Q: The target is the heterocyst frequency control protein PatD from unclassified Synechococcales, possibly a single domain of it: MCKFSLPKNYSQTLQSFEAQLATIAAMLWADSVDQLATQAQTLQQYFQHHIQPLDAEQLPTEQRSRFRSVQTELHRQMRLLQTDLLFLRNAHQADTASQRQQQVGDRLVSLRNYCAVLRQESGEESP

The starting minibinder is: SNMSEATRRAHQEEYLRILKKLWEGMQETIAEIKREDSKKRLAALQKRLAEYIKLFIEHAIAAAQ

A model of the two together, with the target as the first chain:
């Protein structure tokens, strides 16, 4: 995989998003549905305001198409996260709730992996 | 399209699966609403239905683009 040459503020914005994902992952296993829903709303707002506007045109021309593809997949994963959380909130049997909890966990791992892909570019942050 | 055919097919299959699950959740919630007598529980069910509908529309819009 080719690395991305990210502007410094793009990397910082992605790091903040990843920190929020890690917080939600910790809340997931603390079994706090109300806190999880509130933090997920905060995450969604952060995504819409800070991640979605990231502009591939700030990258070298040869990296733009791949950056846009990862952005599109990240946006899709966010829609799926909100859907997984809805299914978890509305699980009313213990076995179903456990399955939905795992599904949310797997989604959070996917999201963090996409962020890692975007941030593996070390051109502006590497020594 | 810049995606491989296999990736496009996999995304479409997941999209249809999610829409089906959302539609089933909507139908189940509607059935619960029809049999619910409590005003408090009815309000919670109506909020749940609105959440299902919102996500159904969001996925449908995204698939159309």
């Amino acid at each position: 995989m080719c690395k991305f040459s990210l502007p410094k503020n793009y990397s910082q914005t992605l790091q903040s998003f990843e920190a929020q994902l890690a917080t939600i992952a910790a809340m997931l296993w603390a079994d706090s549905v109300d806190q999880l829903a509130t933090q997920a709303q905060t995450l969604q707002q952060y995504f819409q305001h800070h991640i979605q506007p990231l502009d591939a045109e700030q990258l070298p021309t040869e990296q733009r198409s791949r950056f846009r593809s990862v952005q599109t997949e990240l946006h899709r994963q966010m829609r799926l996260l909100q859907t997984d959380l809805l299914f978890l909130r509305n699980a009313h049997q213990a076995d179903t709730a456990s399955q939905r909890q795992q599904q949310v966990g797997d989604r959070l791992v996917s999201l963090r992996n996409y962020c890692a892909v975007l941030r593996q570019e070390s051109g502006e942050e590497s020594p | 399209s810049n995606m491989s055919e296999a990736t496009r097919r996999a995304h479409q299959e997941e999209y249809l699966r999610i829409l089906k699950k959302l539609w089933e959740g909507m139908q189940e919630t509607i059935a619960e609403i029809k049999r619910e007598d409590s005003k408090k529980r009815l309000a919670a069910l109506q909020k749940r239905l609105a959440e299902y509908i919102k996500l159904f529309i969001e996925h449908a819009i995204a698939a159309a683009q």

A: All structures here are computer models, and every effect on binding is predicted from them rather than measured.

Q: What happens with H11N in the binder's first helix and R48H in its second?

A: The calculation strongly disfavors the pair and cannot place the variant reliably. H11 has no stable contact to lose, whereas R48 lies against the target's N90 and hydrogen-bonds to it. The shorter histidine may not reach, though the mutations aren't tested separately.

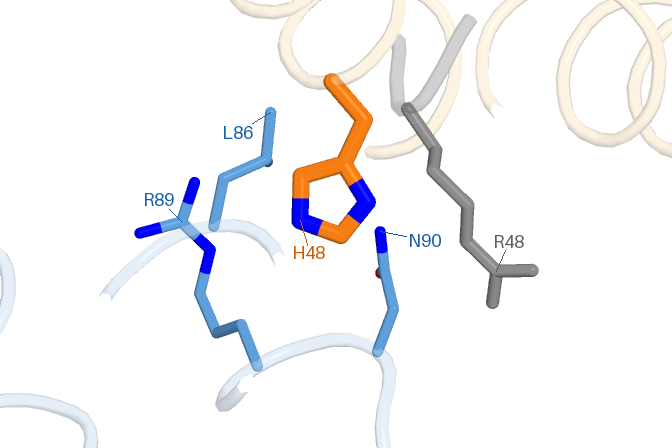
R48H near the target's L86, R89 and N90, with the old side chain gray, the new one orange and target residues blue. Here and below, any dashes link polar atoms that lie close in one sampled model; the text goes by what most predictions agree on, which may be fewer bonds.

Q: And Y52T, in the second helix?

A: It is disfavored. Tyrosine covers the target's L86 and F87, but threonine reaches only L86. The binder's Y15 picks up contacts with the target's R76 and R79, yet these apparently don't make up for losing the ring against F87.

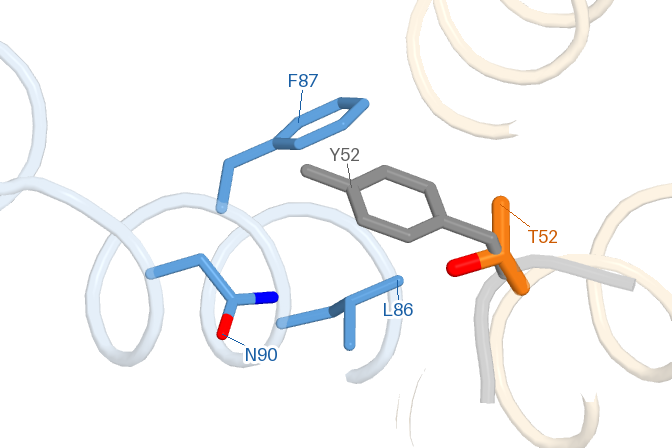
Y52T beside the target's L86, F87 and N90.

Q: What about Y52V together with E58K?

A: This variant is heavily disfavored, and its binding position is uncertain. Valine removes the same ring, while lysine puts a positive charge where E58 grazes the target's R79. Either could contribute.

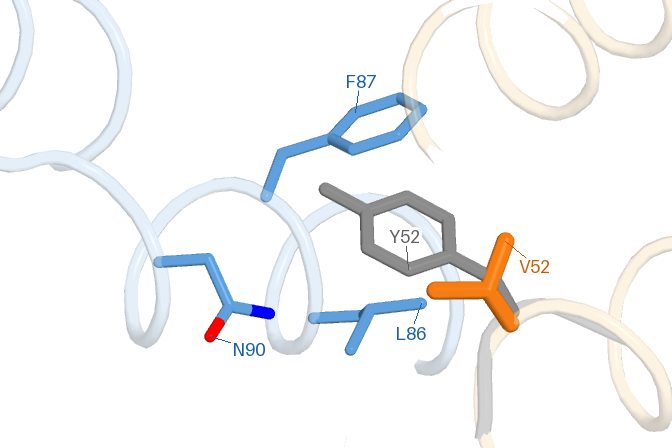
Y52V, overlaid on the earlier pose, near the target's L86, F87 and N90.

Q: How do E14I and A62Q fare, one in each helix?

A: They are strongly disfavored, with no dependable model of the complex. Isoleucine cannot keep E14's salt bridge to the target's R76, and glutamine may crowd the spot where the small A62 rests on the target's R79.

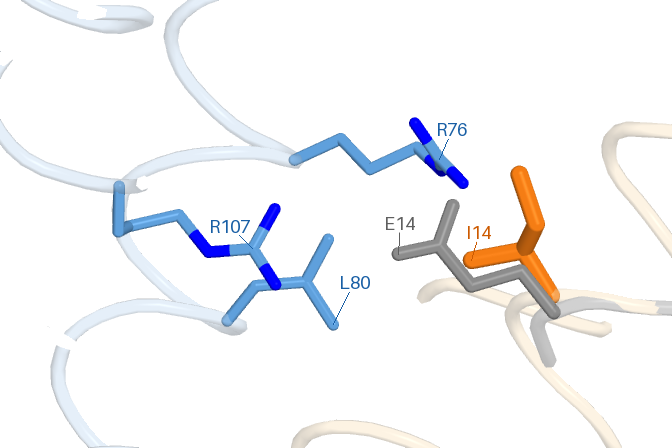
E14I, overlaid on the earlier pose, near the target's R76, L80 and R107.

Q: Suppose E14K is combined with Y52W?

A: The calculation disfavors that by a wide margin and finds no convincing fit. Lysine would repel the target's R76, which the glutamate attracts. Tryptophan stays aromatic but may be too bulky beside the target's L86 and F87.

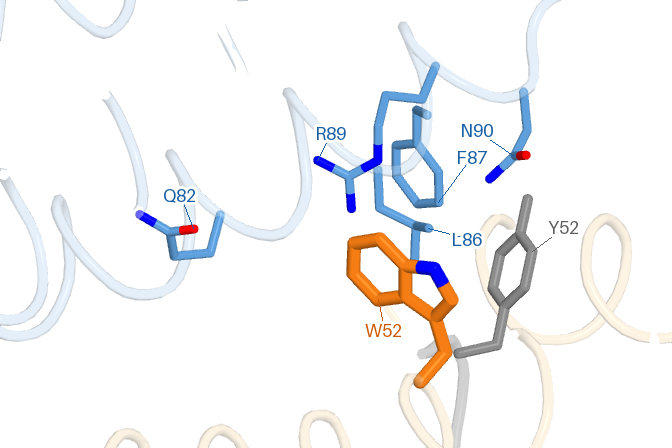
Y52W, overlaid on the earlier pose, near the target's L86, F87 and N90.

Q: What do K21T, L22F and H59V do?

A: Together they are sharply disfavored, leaving the binder's placement in doubt. K21 leans on the target's F87, L22 on its T83 and F87, and H59 on its R79 and L80. Valine also cannot replace H59's hydrogen bond to the target's T83. With so much altered, no single cause stands out.

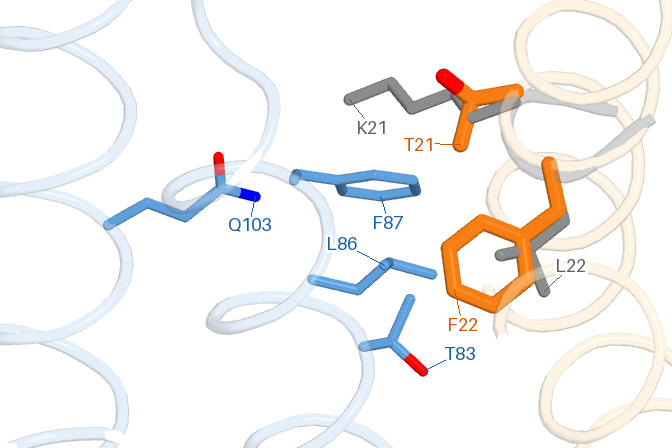
L22F and K21T, overlaid on the earlier pose, near the target's T83, L86 and F87.

Q: And Y52E with L55A, a helical turn apart?

A: The pair is strongly disfavored and yields no trustworthy complex. Y52 and L55 together cover the target's Q82, T83, L86 and F87. Putting a charge by that largely nonpolar patch while shrinking its other partner probably leaves it poorly covered.

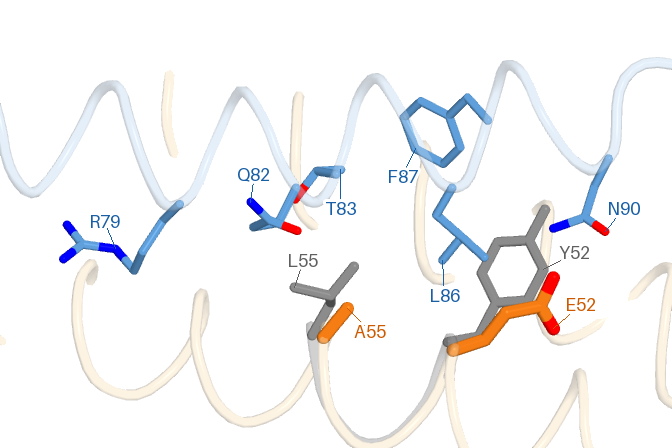
L55A and Y52E, overlaid on the earlier pose, near the target's Q82, T83, L86 and F87.

Q: What comes of E14Q plus R48L?

A: These are also heavily disfavored, without a reliable binding position. Glutamine keeps E14's shape but lacks the charge for a salt bridge to the target's R76, and leucine's side chain cannot hydrogen-bond to the target's N90. Losing polar anchors at both ends of the site may be too much.

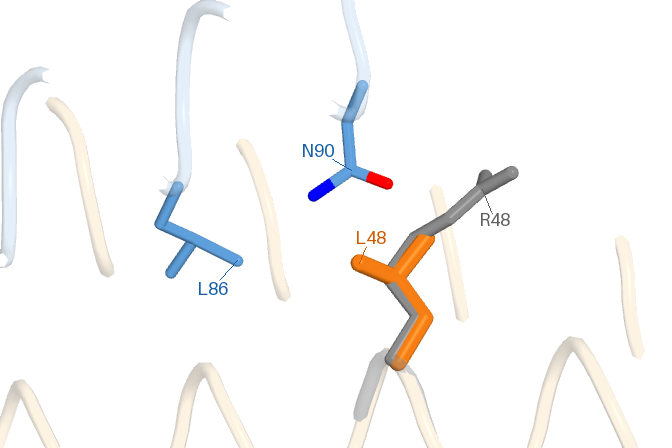
R48L, overlaid on the earlier pose, near the target's L86 and N90.

Q: How does I18T do, in the first helix?

A: It is neither favored nor disfavored, so the starting design remains the best so far. Threonine keeps isoleucine's contact with the target's L80 and adds T83, and the binder's H11 gains a hydrogen bond to the target's R76. A smaller branched side chain seems tolerated here.

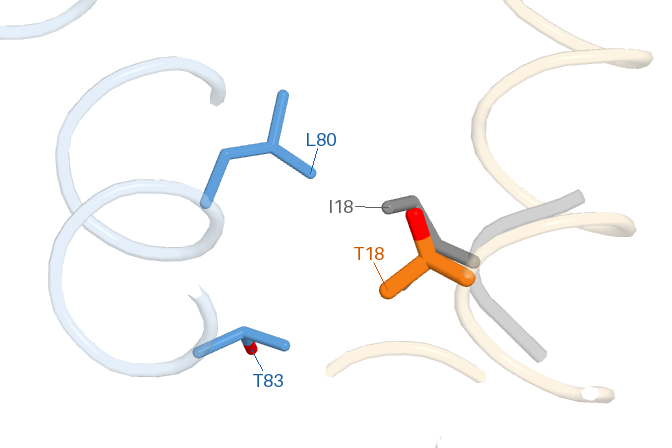
I18T beside the target's L80 and T83.

Q: What about K21G and W23L, in the same helix?

A: The calculation favors them, and this becomes the best design so far. K21 lies on the target's F87 but also brings its positive charge near the target's R100. Glycine only brushes F87 and removes that repulsion, while the binder's I18 gains contact with the target's T83. Charge relief may help, though the same close approach also disappears with Y52T and I18T without benefit. Position 23 has no lasting target contact either way, but a role for it can't be excluded.

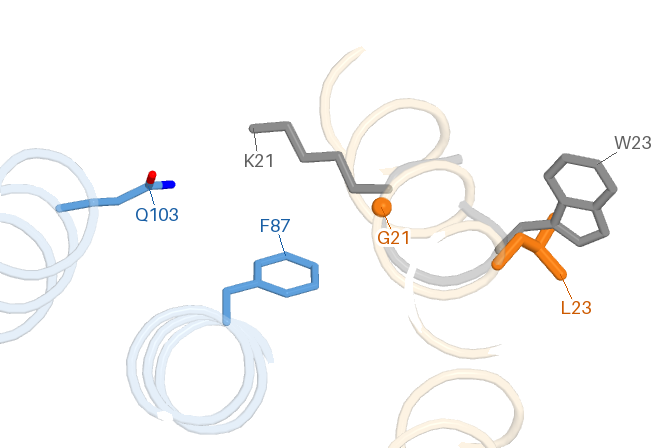
K21G and W23L, with the target's F87 and Q103.

Q: And I18T on this new background?

A: Now it is favored, and it joins K21G and W23L in the best design so far. Both isoleucine and threonine touch the target's L80 and T83, so the contacts don't explain the gain. A mutation's predicted effect can depend on what surrounds it.

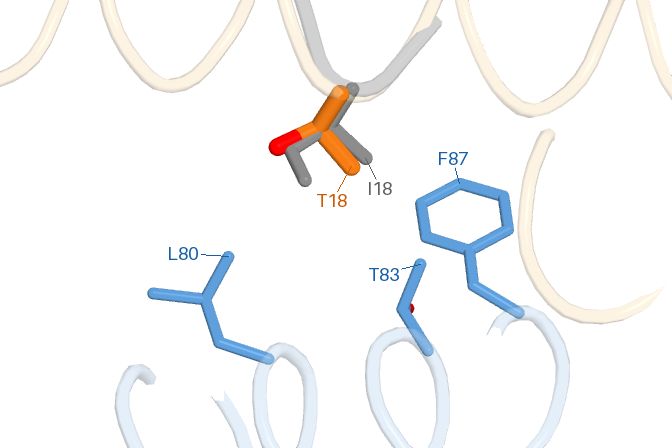
I18T next to the target's L80, T83 and F87.

Q: What does H59N do in the second helix?

A: It is strongly disfavored. Asparagine keeps the hydrogen bond to the target's T83 and still meets R79, but loses histidine's contact with L80. The binder's Y15 also comes to lie against the target's R76 and hydrogen-bonds to R79. In this setting, that seems a poor exchange for the histidine ring.

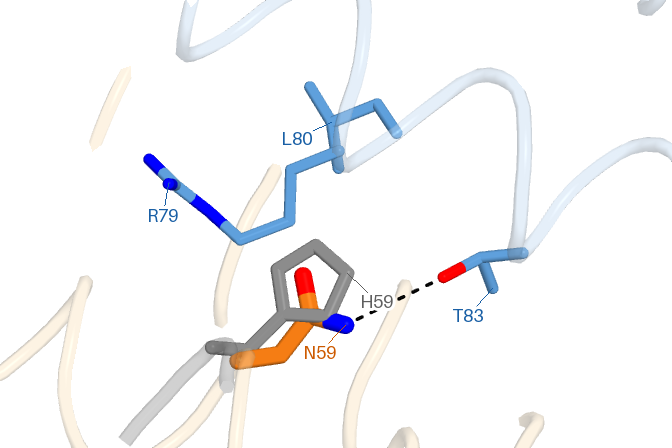
H59N beside the target's R79, L80 and T83.

Q: How about R48N, E51Y and L55H, along the same helix?

A: The calculation strongly disfavors the trio, and the binder shifts on the target. N48 hydrogen-bonds to the target's R89 and N90, and H55 keeps leucine's neighbors while hydrogen-bonding to T83. Y51 still touches the target's L86 but gives up the salt bridge to R89. New hydrogen bonds apparently don't offset the lost charge pair and altered fit.

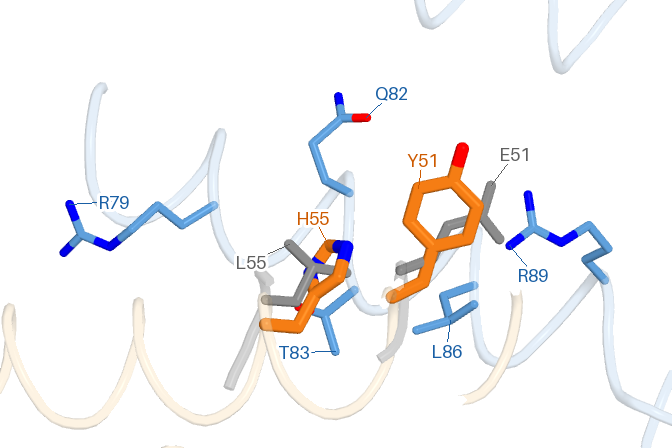
L55H and E51Y near the target's Q82, T83, L86 and R89.

Q: And L22K with A62L?

A: They are heavily disfavored, and the model can't settle on a placement. Lysine brings a charge to where L22 nestles against the target's T83 and F87, and leucine adds bulk beside the target's R79. Both are plausible costs.

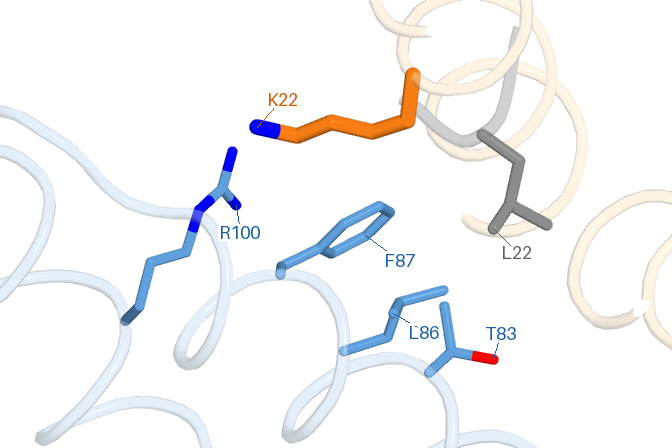
L22K, overlaid on the earlier pose, near the target's T83, F87 and R100.

Q: What happens with the conservative set E14D, R48K and Y52F?

A: It is disfavored by the calculation. In the best design so far, E14 forms salt bridges with the target's R76 and R107 and touches L80, whereas the shorter aspartate only skims R76. K48 preserves the contacts with the target's N90, and F52 stays against L86, F87 and N90 but loses tyrosine's hydrogen bond to N90. The lost reach at position 14 is a likely contributor, though it isn't isolated.

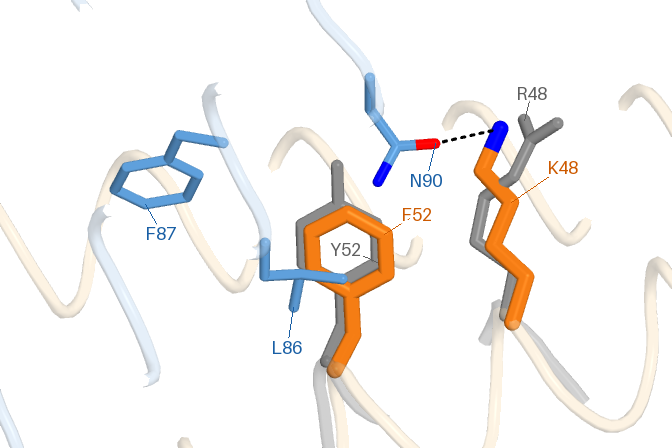
Y52F and R48K near the target's L86, F87 and N90.

Q: What about S4A and Y15D in the first helix, with H59N in the second?

A: This combination is favored, and all three carry forward into the best design so far. Y15 has no consistent target contact, but D15 forms salt bridges with the target's R76 and R79. N59 hydrogen-bonds to the target's R79 and T83, the binder's H11 switches to a backbone hydrogen bond with R76, and position 4 stays out of contact. Since H59N alone is strongly disfavored, its companions must matter, and an acid between the arginines is the likelier explanation.

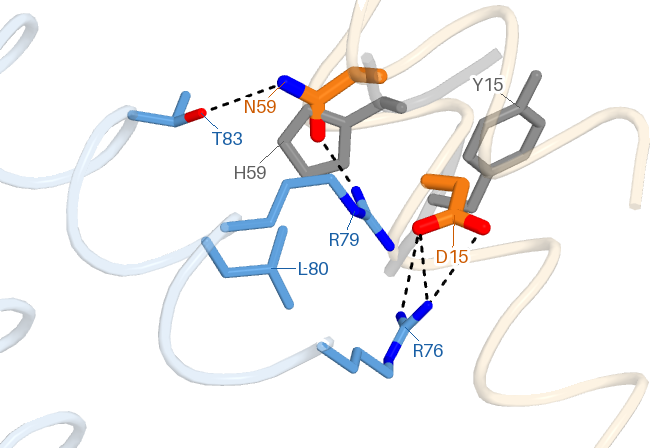
H59N and Y15D with the target's R76, R79, L80 and T83.

Q: How do H11N, D15E and E58P fare?

A: The calculation disfavors them strongly and offers no credible arrangement. H11 now rests on the target's R76, and asparagine may cover it less well. Glutamate keeps D15's charge but extends it farther. E58 only grazes the target's R79, yet proline there could break the second helix, so this says little about D15E itself.

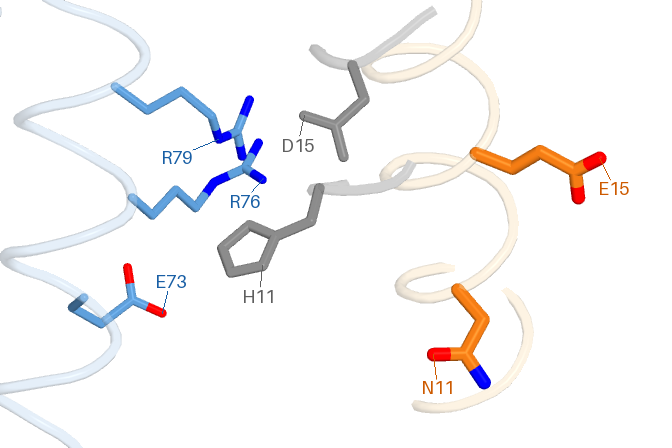
D15E and H11N, overlaid on the earlier pose, near the target's E73, R76 and R79.

Q: And Y52F paired with L55S?

A: The calculation is essentially indifferent, so neither is kept. F52 retains the contacts with the target's L86, F87 and N90, minus the hydrogen bond. S55 trades leucine's contacts with the target's Q82, T83 and L86 for a hydrogen bond to T83. This suggests that the ring at 52 matters more than its hydroxyl, and that leucine at 55 is replaceable.

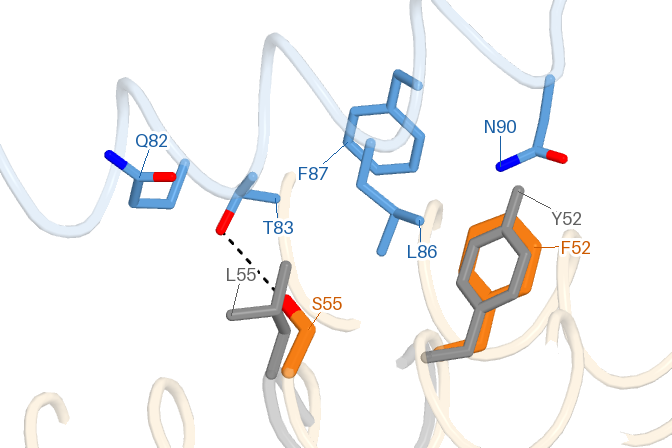
Y52F and L55S near the target's Q82, T83, L86, F87 and N90.

Q: What does D15W do?

A: It is strongly disfavored. Tryptophan makes no lasting target contact, the salt bridges to the target's R76 and R79 vanish, and the binder's H11 loses its backbone hydrogen bond to R76. As a lone mutation, it supports the idea that the acid at 15 is important.

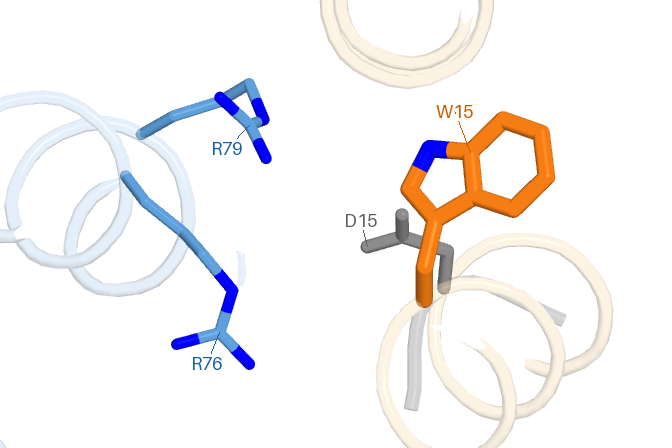
D15W beside the target's R76 and R79.

Q: Which design is best overall?

A: The one carrying S4A, Y15D, I18T, K21G, W23L and H59N. The calculation strongly favors it over the start and models its interface with confidence.

Its sequence is: SNMAEATRRAHQEEDLRTLKGLLEGMQETIAEIKREDSKKRLAALQKRLAEYIKLFIENAIAAAQ

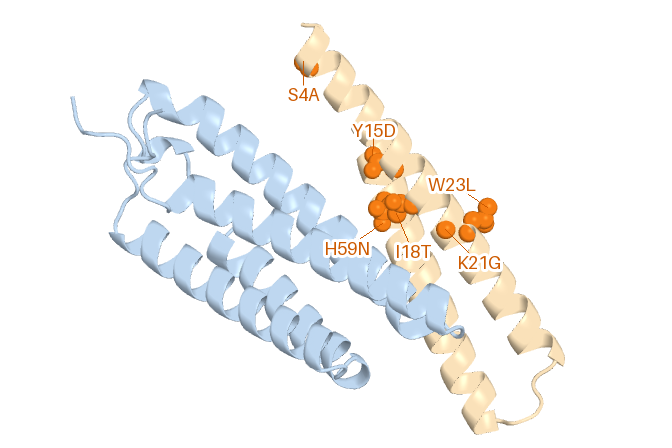
The whole final complex, with the target pale blue, the binder pale orange and side chains that differ from the start as orange spheres.

Q: So what does this target want from a binder?

A: The predictions favor acids facing the arginines at one end of its helical site: binder E14 reaching the target's R76 and R107, and D15 bridging R76 and R79, with H11 alongside. In the middle, they favor binder T18 and L22 against the target's L80, T83 and F87, and a tyrosine or phenylalanine ring at 52 over L86 and F87. Leucine suits binder position 55, though serine is tolerated alongside F52.

At the far end, the favored design keeps binder R48 hydrogen-bonded to the target's N90 and E51 paired with R89. By the target's R79 and T83, it uses a small A62 and a hydrogen-bonding N59, the latter favored only in the company of D15 and A4. Glycine at binder position 21, which arrives with L23, avoids a positive charge near the target's R100.

The predictions argue against removing the acid at 15 or shrinking the ring at 52 to threonine. Less certainly, because the mutations come in groups, they also discourage shortening or neutralizing E14, placing charges at 22 or 52, enlarging A62 and putting proline in the second helix.